# Fitting an antibody to an acyl carrier protein

How can a binder cover exposed hydrophobic side chains when charged ones lie right beside them? That is the problem posed by this largely helical, acidic site on an acyl carrier protein from Micromonosporaceae. The binder is an antibody Fv, numbered sequentially along each chain. Its residues are marked VH or VL, and unmarked residues belong to the target. Every structure and effect on binding here comes from computation, not experiment.

Target: MSTDELLALIAAGIADVTGRPAPALTVDADLAALGLDSLQALELVAWAEERLRVRVPDEELATIRSIGDLSGVLAARLPAGTP

Starting design: VH: QVQLPESGPRLVKPSETLSLTCSVSGESISSGNKIWTWIRQHPGKGLEWIGNILSSGRAIYSPSLKTRLTISIDTSKNQFYLRLNSATAADTAVYYCARMIRVEVDGIERLHGMDVWGQGTTVTVSS VL: DIVMTQSPLSLPVTPGEPASISCRSSQSYHKSDGNSHVDWYLQKPGQSPQLLIYLVSNRASGVPDRFSGSGSGTYFTLKISRVEAEDVGVYYCMQLPIALITFGQGTKVEIK

Predicted structure:
């Protein structure tokens, strides 16, 4: 899965958990600046985990602040050959 | 009006599984605007967070307990559960369930603290 | 891991006097949502904990206005402008990063 595909997935997740279309995403954008609180951020992670069939370790959830942090922890759990 | 009574065996033998139920009344557990929480308090000690569960079934566990811990939810029964395997005397505590809910602050929706707590149930792990 | 350190751990008070409890986070952990998610709870003797203050400074429903919260970064304070006998109990601060919850050790408030 490419970086662009992963960002598109995250944008879809933001729309699902907030009920609003996601703005254009950049890797340095903070989830809080996009309007997500801690519950919505956790819901977004759970939403992505289900679709990617991965599990982010719970201790790593607290490191997530930006779109880049989120995409990084998800990508690290994807099968070998993922960029 | 919302109530969160805890229930389950009050005496657990060492090495057995500690199992508790939180029954939610006065609202639906399936709403997506809440987190359901387990907390415990050892005799004479402070509060210790055990874990959370979303209505979707995604659980988050305290690092100190995660290898023994399962939290689950049954939306059809309006209940969520705590299962702690391989109990020891160190697991003796009062166990609480609690609700965290989303509220609006300054026009922004934000997570509220644990605004509803159960009355707590004492579990003793002893031979 | 974040450690929440409360000070003092024991606070003897005289009714009518002000009281102050501080809570310090061991590190800045909270950039994921851009907000400080610090709550204060009171556990009165023999009772379940109850929420006093959420999101640093907002009073929960039914909480008297003598209770106020403040702080930012790693340092947070709960103040009681005039302590009443019913305010005795153990006060806990709590921090909520995206997923993990950490309570302070508690501050026992009791009448001198």
């Amino acid at each position: 899965m490419s970086t662009d595909e992963l960002l598109a997935l995250i944008a879809a997740g933001i729309a699902d958990v907030t009920g609003r279309p996601a703005p254009a995403l950049t890797v340095d954008a903070d989830l809080a600046a996009l309007g997500l609180d801690s519950l919505q951020a956790l819901e977004l992670v759970a939403w992505a985990e289900e679709r990617l069939r991965v599990r982010v370790p719970d201790e790593e959830l607290a490191t997530i602040r930006s779109i880049g942090d989120l995409s990084g922890v998800l990508a690290a759990r994807l099968p070998a050959g993922t960029p | 009006q919302v109530q969160l009574p805890e229930s389950g065996p009050r005496l657990v033998k060492p090495s057995e599984t500690l199992s508790l139920t939180c029954s939610v009344s006065g609202e639906s557990i399936s709403s997506g605007n809440k987190i359901w929480t387990w907390i415990r308090q050892h005799p004479g000690k402070g509060l210790e967070w055990i874990g959370n569960i979303l209505s979707s079934g995604r659980a988050i566990y305290s690092p100190s307990l995660k290898t023994r811990l399962t939290i689950s939810i049954d939306t059809s029964k309006n209940q969520f559960y705590l299962r702690l395997n391989s109990a020891t005397a160190a697991d003796t505590a009062v166990y609480y369930c609690a609700r965290m809910i989303r509220v609006e602050v300054d026009g922004i929706e934000r997570l509220h603290g644990m605004d509803v707590w159960g009355q707590g149930t004492t579990v003793t792990v002893s031979s | 891991d974040i450690v929440m350190t409360q000070s003092p751990l024991s606070l003897p008070v005289t009714p009518g006097e002000p009281a102050s409890i501080s809570c310090r986070s061991s590190q800045s952990y909270h950039k994921s949502d851009g907000n400080s998610h610090v709550d204060w709870y009171l556990q009165k003797p023999g009772q379940s904990p109850q929420l006093l203050i959420y999101l640093v400074s907002n009073r929960a429903s039914g909480v008297p206005d003598r209770f106020s919260g403040s702080g930012s970064g790693t340092y947070f304070t709960l103040k009681i402008s005039r302590v009443e006998a019913e305010d005795v109990g153990v006060y806990y601060c709590m921090q909520l990063p995206i997923a993990l919850i950490t309570f302070g050790q508690g501050t026992k408030v009791e009448i001198k």

Each trial alters the working design, the best so far.

## Trial 1

Problem: VL His30 grazes Arg65, and VL Leu100 grazes Asp58 and Glu59. Do VL His30Tyr and Leu100Phe sacrifice predicted binding strength?

Solution: No, it is roughly preserved. Tyrosine remains peripheral, while phenylalanine rests against both acids without evident benefit. Neither is kept.

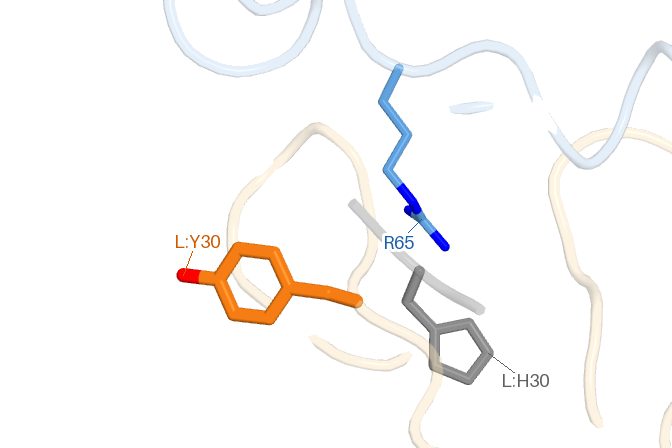
VL His30Tyr near Arg65, with the old side chain gray, the new one orange and the target blue. Throughout, dashed lines are the polar contacts of just the one model drawn; the text counts only contacts that most of the models share.

## Trial 2

Problem: VH Ile35, in CDR-H1, touches Leu39. What is the net effect of VH Ile35Leu?

Solution: A predicted gain in binding. Leucine still meets Leu39, and VL Ala99 shifts from Leu61 to Leu42. Branching farther from the backbone may fit better here. The change is kept.

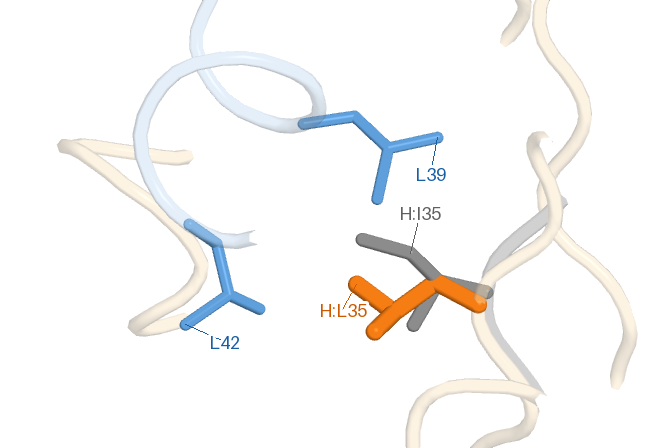
VH Ile35Leu with Leu39 and Leu42.

## Trial 3

Problem: VH Arg58, in CDR-H2, forms salt bridges with Glu49 and Asp58, hydrogen-bonds to the Val56 backbone, and touches Ala46 and the like-charged Arg55. VL Ser32 brushes Ala32. Should we worry about VH Arg58Glu with VL Ser32Met?

Solution: Yes, binding is predicted to worsen greatly, and both are dropped. No reliable bound arrangement emerges. Placing an acid between two acids is the likely cause, though the pairing prevents certainty.

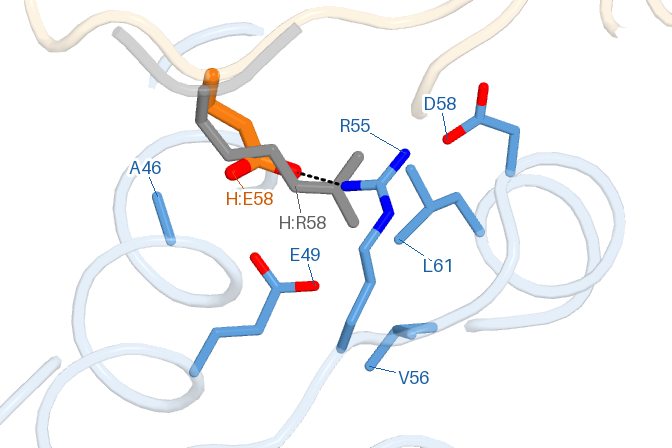
VH Arg58Glu with Glu49, Arg55, Val56 and Asp58.

## Trial 4

Problem: VH Leu54, in CDR-H2, lies against Leu42 and Glu43. Where does VH Leu54Phe stand relative to the working design?

Solution: Far behind in predicted binding, so leucine stays. The ring adds Leu39, but VH Arg102 loses its salt bridge to Asp37 and VL Ile98 leaves Leu61. The extra bulk probably disturbs the surrounding fit.

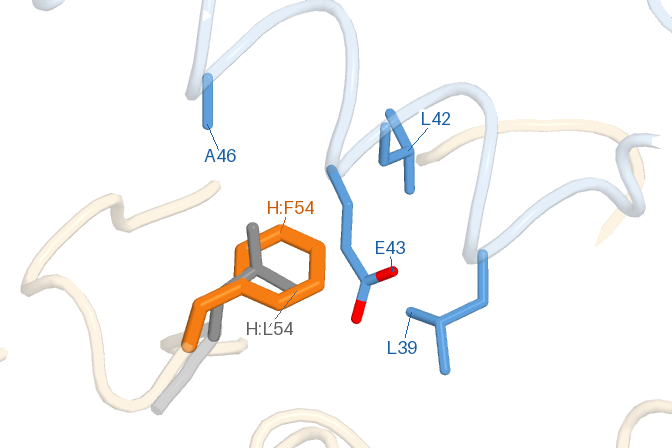
VH Leu54Phe with Leu39, Leu42 and Glu43.

## Trial 5

Problem: VH Arg58 bridges Glu49 and Asp58, while VL Ser32 skims Ala32. Do VH Arg58Lys and VL Ser32Asn cost predicted strength?

Solution: Yes, a great deal, and neither is kept. Lysine retains Glu49 but loses Asp58 and Val56, and VH Ala59 loses its backbone hydrogen bond to Arg55. Asparagine finds no stable partner. Charge alone seems insufficient, since arginine's broad guanidinium can serve more partners at once.

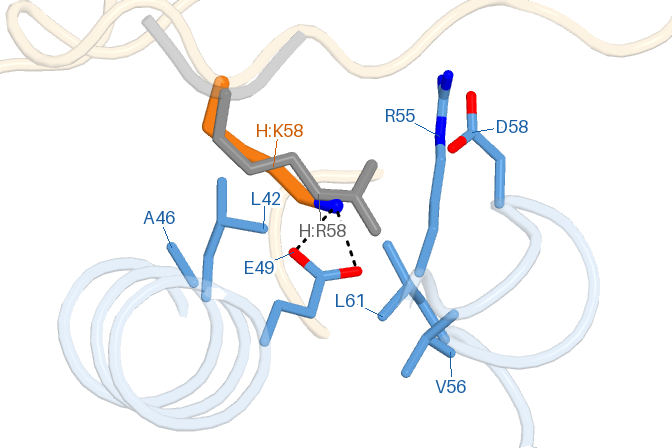
VH Arg58Lys with Glu49, Val56 and Asp58.

## Trial 6

Problem: VH Leu54 contacts Leu42 and Glu43, and VH Leu111, in CDR-H3, covers Leu39. What follows from VH Leu54Met with Leu111Arg?

Solution: A net loss in predicted binding, so both are discarded. Methionine keeps the same partners, whereas arginine makes no lasting contact. Uncovering hydrophobic Leu39 is a plausible cause, though methionine may contribute.

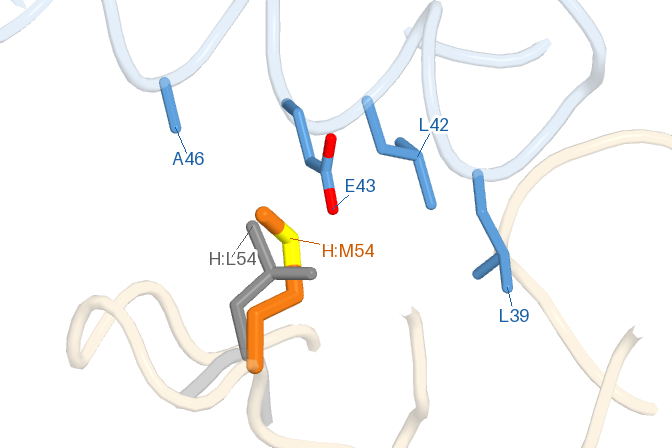
VH Leu54Met with Leu42 and Glu43.

## Trial 7

Problem: VH Leu35 meets Leu39, and VL Leu100 now touches Ala62. Are VH Leu35Ile and VL Leu100Phe cause for concern?

Solution: Yes, modelled binding weakens, and neither is adopted. Isoleucine still meets Leu39, phenylalanine turns to Asp58 and Glu59, and VH Ile60 loses Leu61. Undoing trial 2 probably explains at least part of the decline.

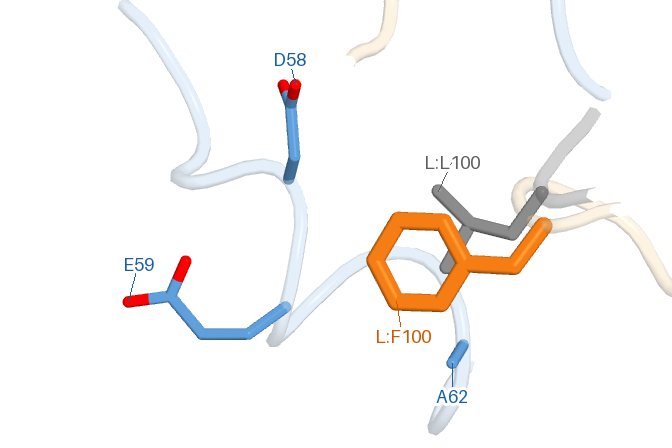
VL Leu100Phe with Asp58, Glu59 and Ala62.

## Trial 8

Problem: In CDR-L3, VL Leu96 makes a backbone hydrogen bond to Ser38, and VL Ile98 touches Ala41, Leu61, Ala62 and Ile64. Where do VL Leu96Arg and Ile98Met place the design?

Solution: Ahead in predicted binding, and both are kept. Arginine only brushes Ser38. Methionine lies against Ala41, Leu42 and Leu61, and VL Leu100 gains Leu61. A flexible chain may suit this hydrophobic patch, although neither change is tested alone.

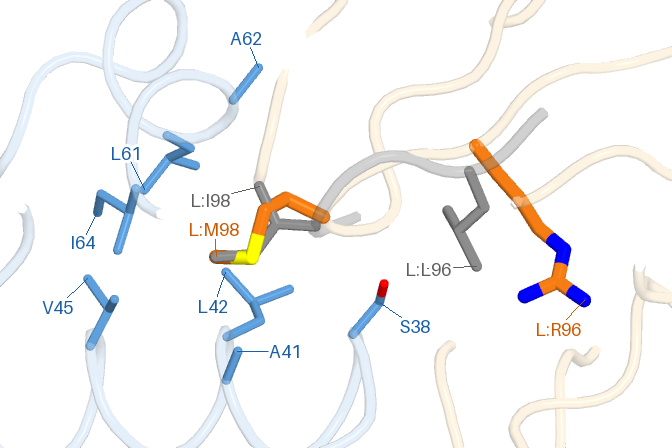
VL Ile98Met and Leu96Arg with Ser38, Ala41, Leu42 and Leu61.

## Trial 9

Problem: VH Gly32 grazes Leu39 and Glu43, while VH Leu111 covers Leu39. Do VH Gly32Phe and Leu111Trp sacrifice computed binding strength?

Solution: Yes, and both are dropped. Phenylalanine reaches Glu43 and tryptophan keeps Leu39, but VH Leu35 loses Leu39 and VL Leu100 loses Leu61. Together the rings may crowd the site.

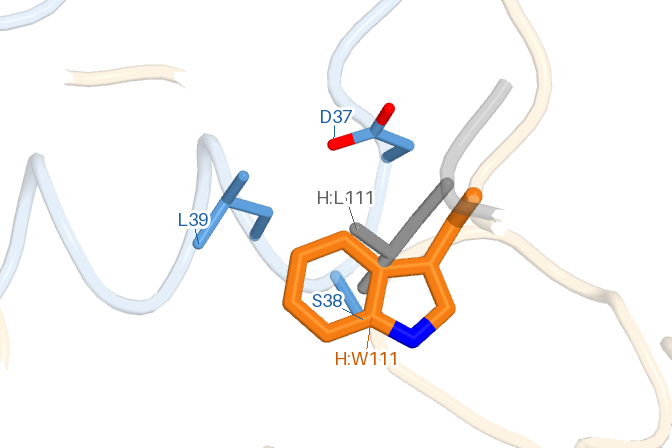
VH Leu111Trp with Asp37, Ser38 and Leu39.

## Trial 10

Problem: VH Gly32 skims Leu39 and Glu43, and VL Ser32 now skims Asp30. What is the net effect of VH Gly32Ser with VL Ser32Gly?

Solution: Essentially none is predicted, so the working design stands. Both new residues make only glancing contacts, suggesting that these edge positions tolerate small substitutions.

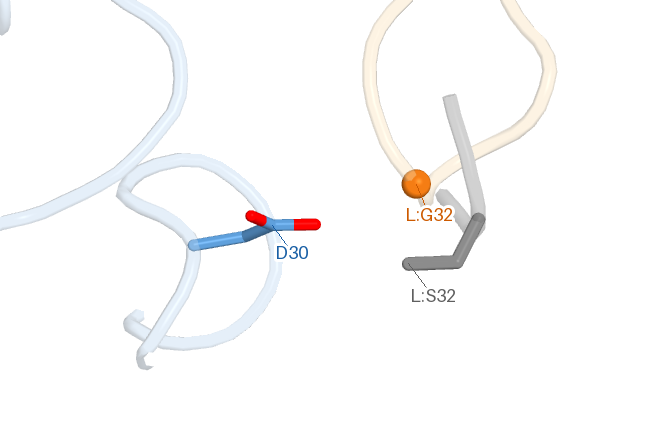
VL Ser32Gly near Asp30.

## Trial 11

Problem: VH Arg102, in CDR-H3, touches Gln40 and forms a salt bridge with Asp37. Might VH Arg102Asp harm binding?

Solution: Yes, it is predicted to, and it is set aside. Aspartate touches Leu39 but sits near Asp37, as VH Glu109 now does too. The clustered negative charges probably repel one another.

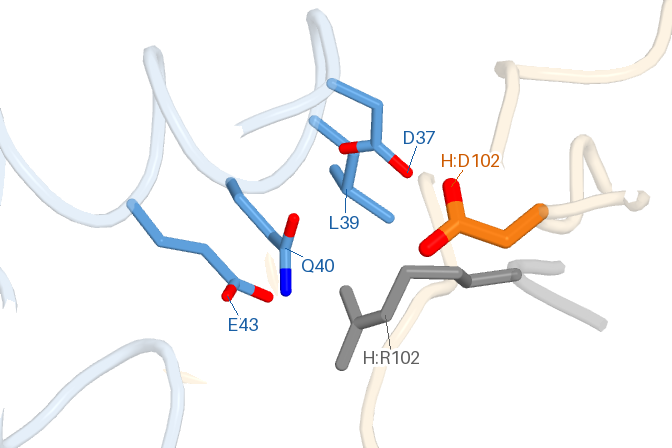
VH Arg102Asp with Asp37, Leu39 and Gln40.

## Trial 12

Problem: VH Arg58 engages Glu49, Val56 and Asp58, while VH Ile60 touches Leu42, Asp58 and Leu61. How does VH Arg58His with Ile60Phe compare with the working design?

Solution: It falls far behind in predicted binding and is discarded. Histidine hydrogen-bonds to Glu49 but makes neither salt bridge. Phenylalanine keeps isoleucine's partners, yet VH Leu54 loses Leu42. Both histidine's short reach and phenylalanine's bulk may matter.

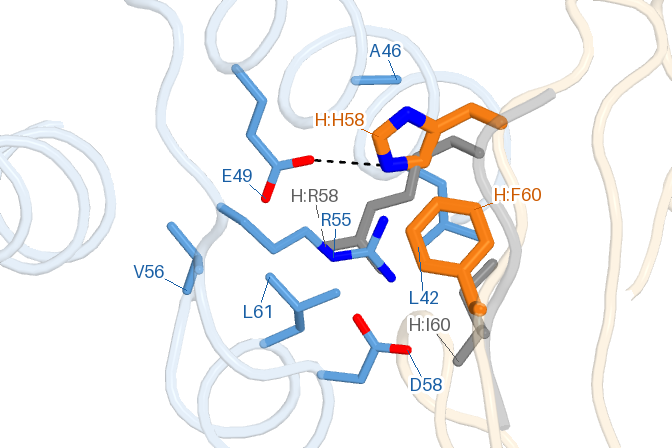
VH Arg58His and Ile60Phe with Leu42, Glu49, Asp58 and Leu61.

## Trial 13

Problem: VH Arg102 pairs with Asp37, and VH Glu109 has no settled partner. Do VH Arg102Ser and Glu109Ser give up predicted strength?

Solution: No, it improves, and both are kept. Each serine hydrogen-bonds to Asp37, and VH Ser109 also bonds backbone to backbone with Gly35. VH Glu104 gains a salt bridge to Arg20, and VL Ser32 a hydrogen bond to Asp30. Small neutral donors, with one less acid nearby, may let the loop settle closer. The credit belongs to the pair.

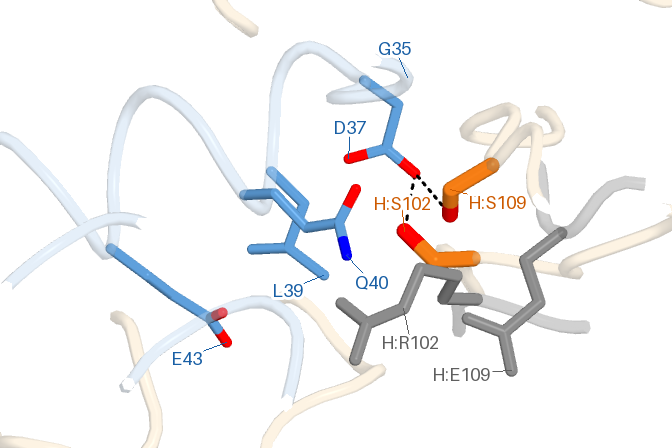
VH Arg102Ser and Glu109Ser with Gly35 and Asp37.

## Trial 14

Problem: VL Tyr29 rests on Ala62, and VL Pro97 makes no consistent contact. What is the net effect of VL Tyr29Phe with Pro97Leu?

Solution: Predicted binding is about unchanged, and neither is kept. Phenylalanine loses Ala62, while leucine brushes Ser38, Ala62 and Arg65. CDR-L1 trades contacts at Asp30 and Ala32 for Arg65, apparently an even exchange.

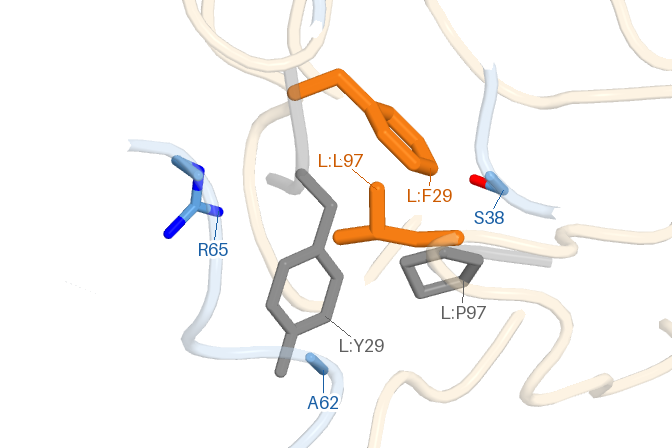
VL Tyr29Phe and Pro97Leu with Ser38, Ala62 and Arg65.

## Trial 15

Problem: VH Leu35 touches Leu39, and VL Leu100 covers Leu61 and Ala62. Should we be wary of VH Leu35Val with VL Leu100His?

Solution: Yes, binding is expected to weaken, so both leucines stay. Valine still reaches Leu39, but the more polar histidine has no stable contact. Lost hydrophobic cover may be responsible, and valine shares the branching of the less favored isoleucine.

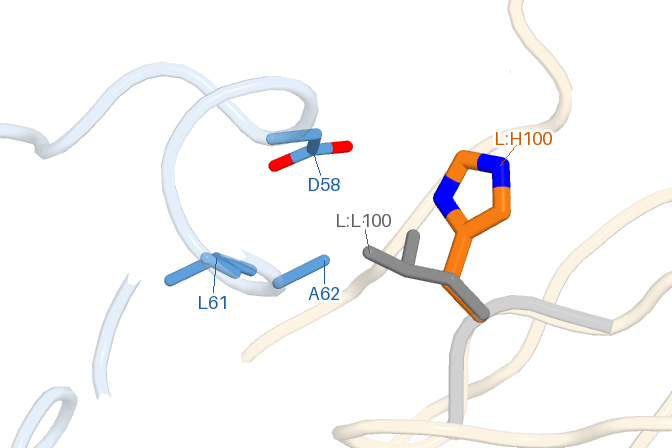
VL Leu100His with Leu61 and Ala62.

## Trial 16

Problem: VH Leu54 lies against Leu42 and Glu43, and VL Leu100 against Leu61 and Ala62. Where do VH Leu54Lys and VL Leu100Phe leave the design?

Solution: Far behind in predicted binding, and both are dropped. Lysine exchanges Leu42 for Leu39 and touches Glu43 without forming a salt bridge. Phenylalanine loses Leu61. An unpaired charge among leucines is probably costly, though either change may contribute.

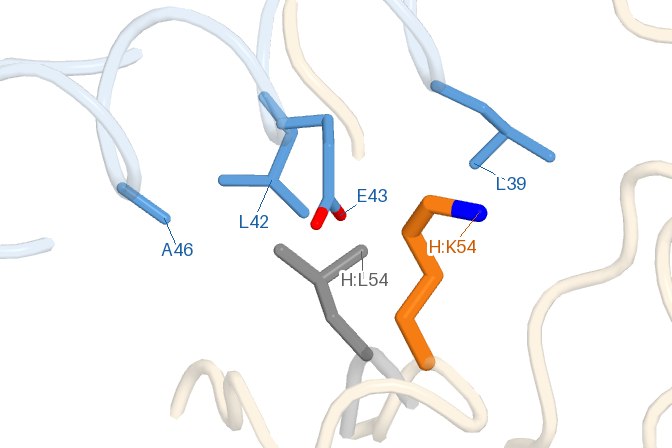
VH Leu54Lys with Leu39, Leu42 and Glu43.

## What the target asks of a binder

The best design comes from trial 13 and carries VH Ile35Leu, Arg102Ser and Glu109Ser with VL Leu96Arg and Ile98Met. Its modelled interface is confident, and it is predicted to bind far better than the start.

Final design: VH: QVQLPESGPRLVKPSETLSLTCSVSGESISSGNKLWTWIRQHPGKGLEWIGNILSSGRAIYSPSLKTRLTISIDTSKNQFYLRLNSATAADTAVYYCARMISVEVDGISRLHGMDVWGQGTTVTVSS VL: DIVMTQSPLSLPVTPGEPASISCRSSQSYHKSDGNSHVDWYLQKPGQSPQLLIYLVSNRASGVPDRFSGSGSGTYFTLKISRVEAEDVGVYYCMQRPMALITFGQGTKVEIK

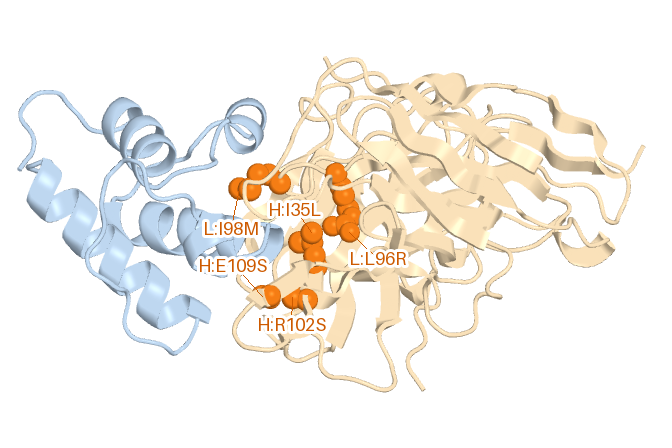
The final complex, with the target pale blue, the binder pale orange and side chains that differ from the start as orange spheres.

The predictions favor medium-sized, nonpolar side chains over the hydrophobic patch. VH Leu35 and Leu111 cover Leu39, VH Leu54 and Ile60 meet Leu42, and VL Met98 and Leu100 cover Leu61 and Ala62.

At the polar border, they favor VH Arg58 spanning Glu49 and Asp58. Every variant replacing it fares far worse, though each carries a second change. Backbone hydrogen bonds from VH Ala59 and Tyr61 support this region, along with a salt bridge from VH Lys66 to Glu59. Asp37 needs no salt bridge, as the paired serines at VH 102 and 109 suit it better in the models.

The predictions argue against acids facing Asp37, Glu49 or Asp58, against charged or polar replacements over the hydrophobic patch, and against bulky rings in its midst, especially at VH 54.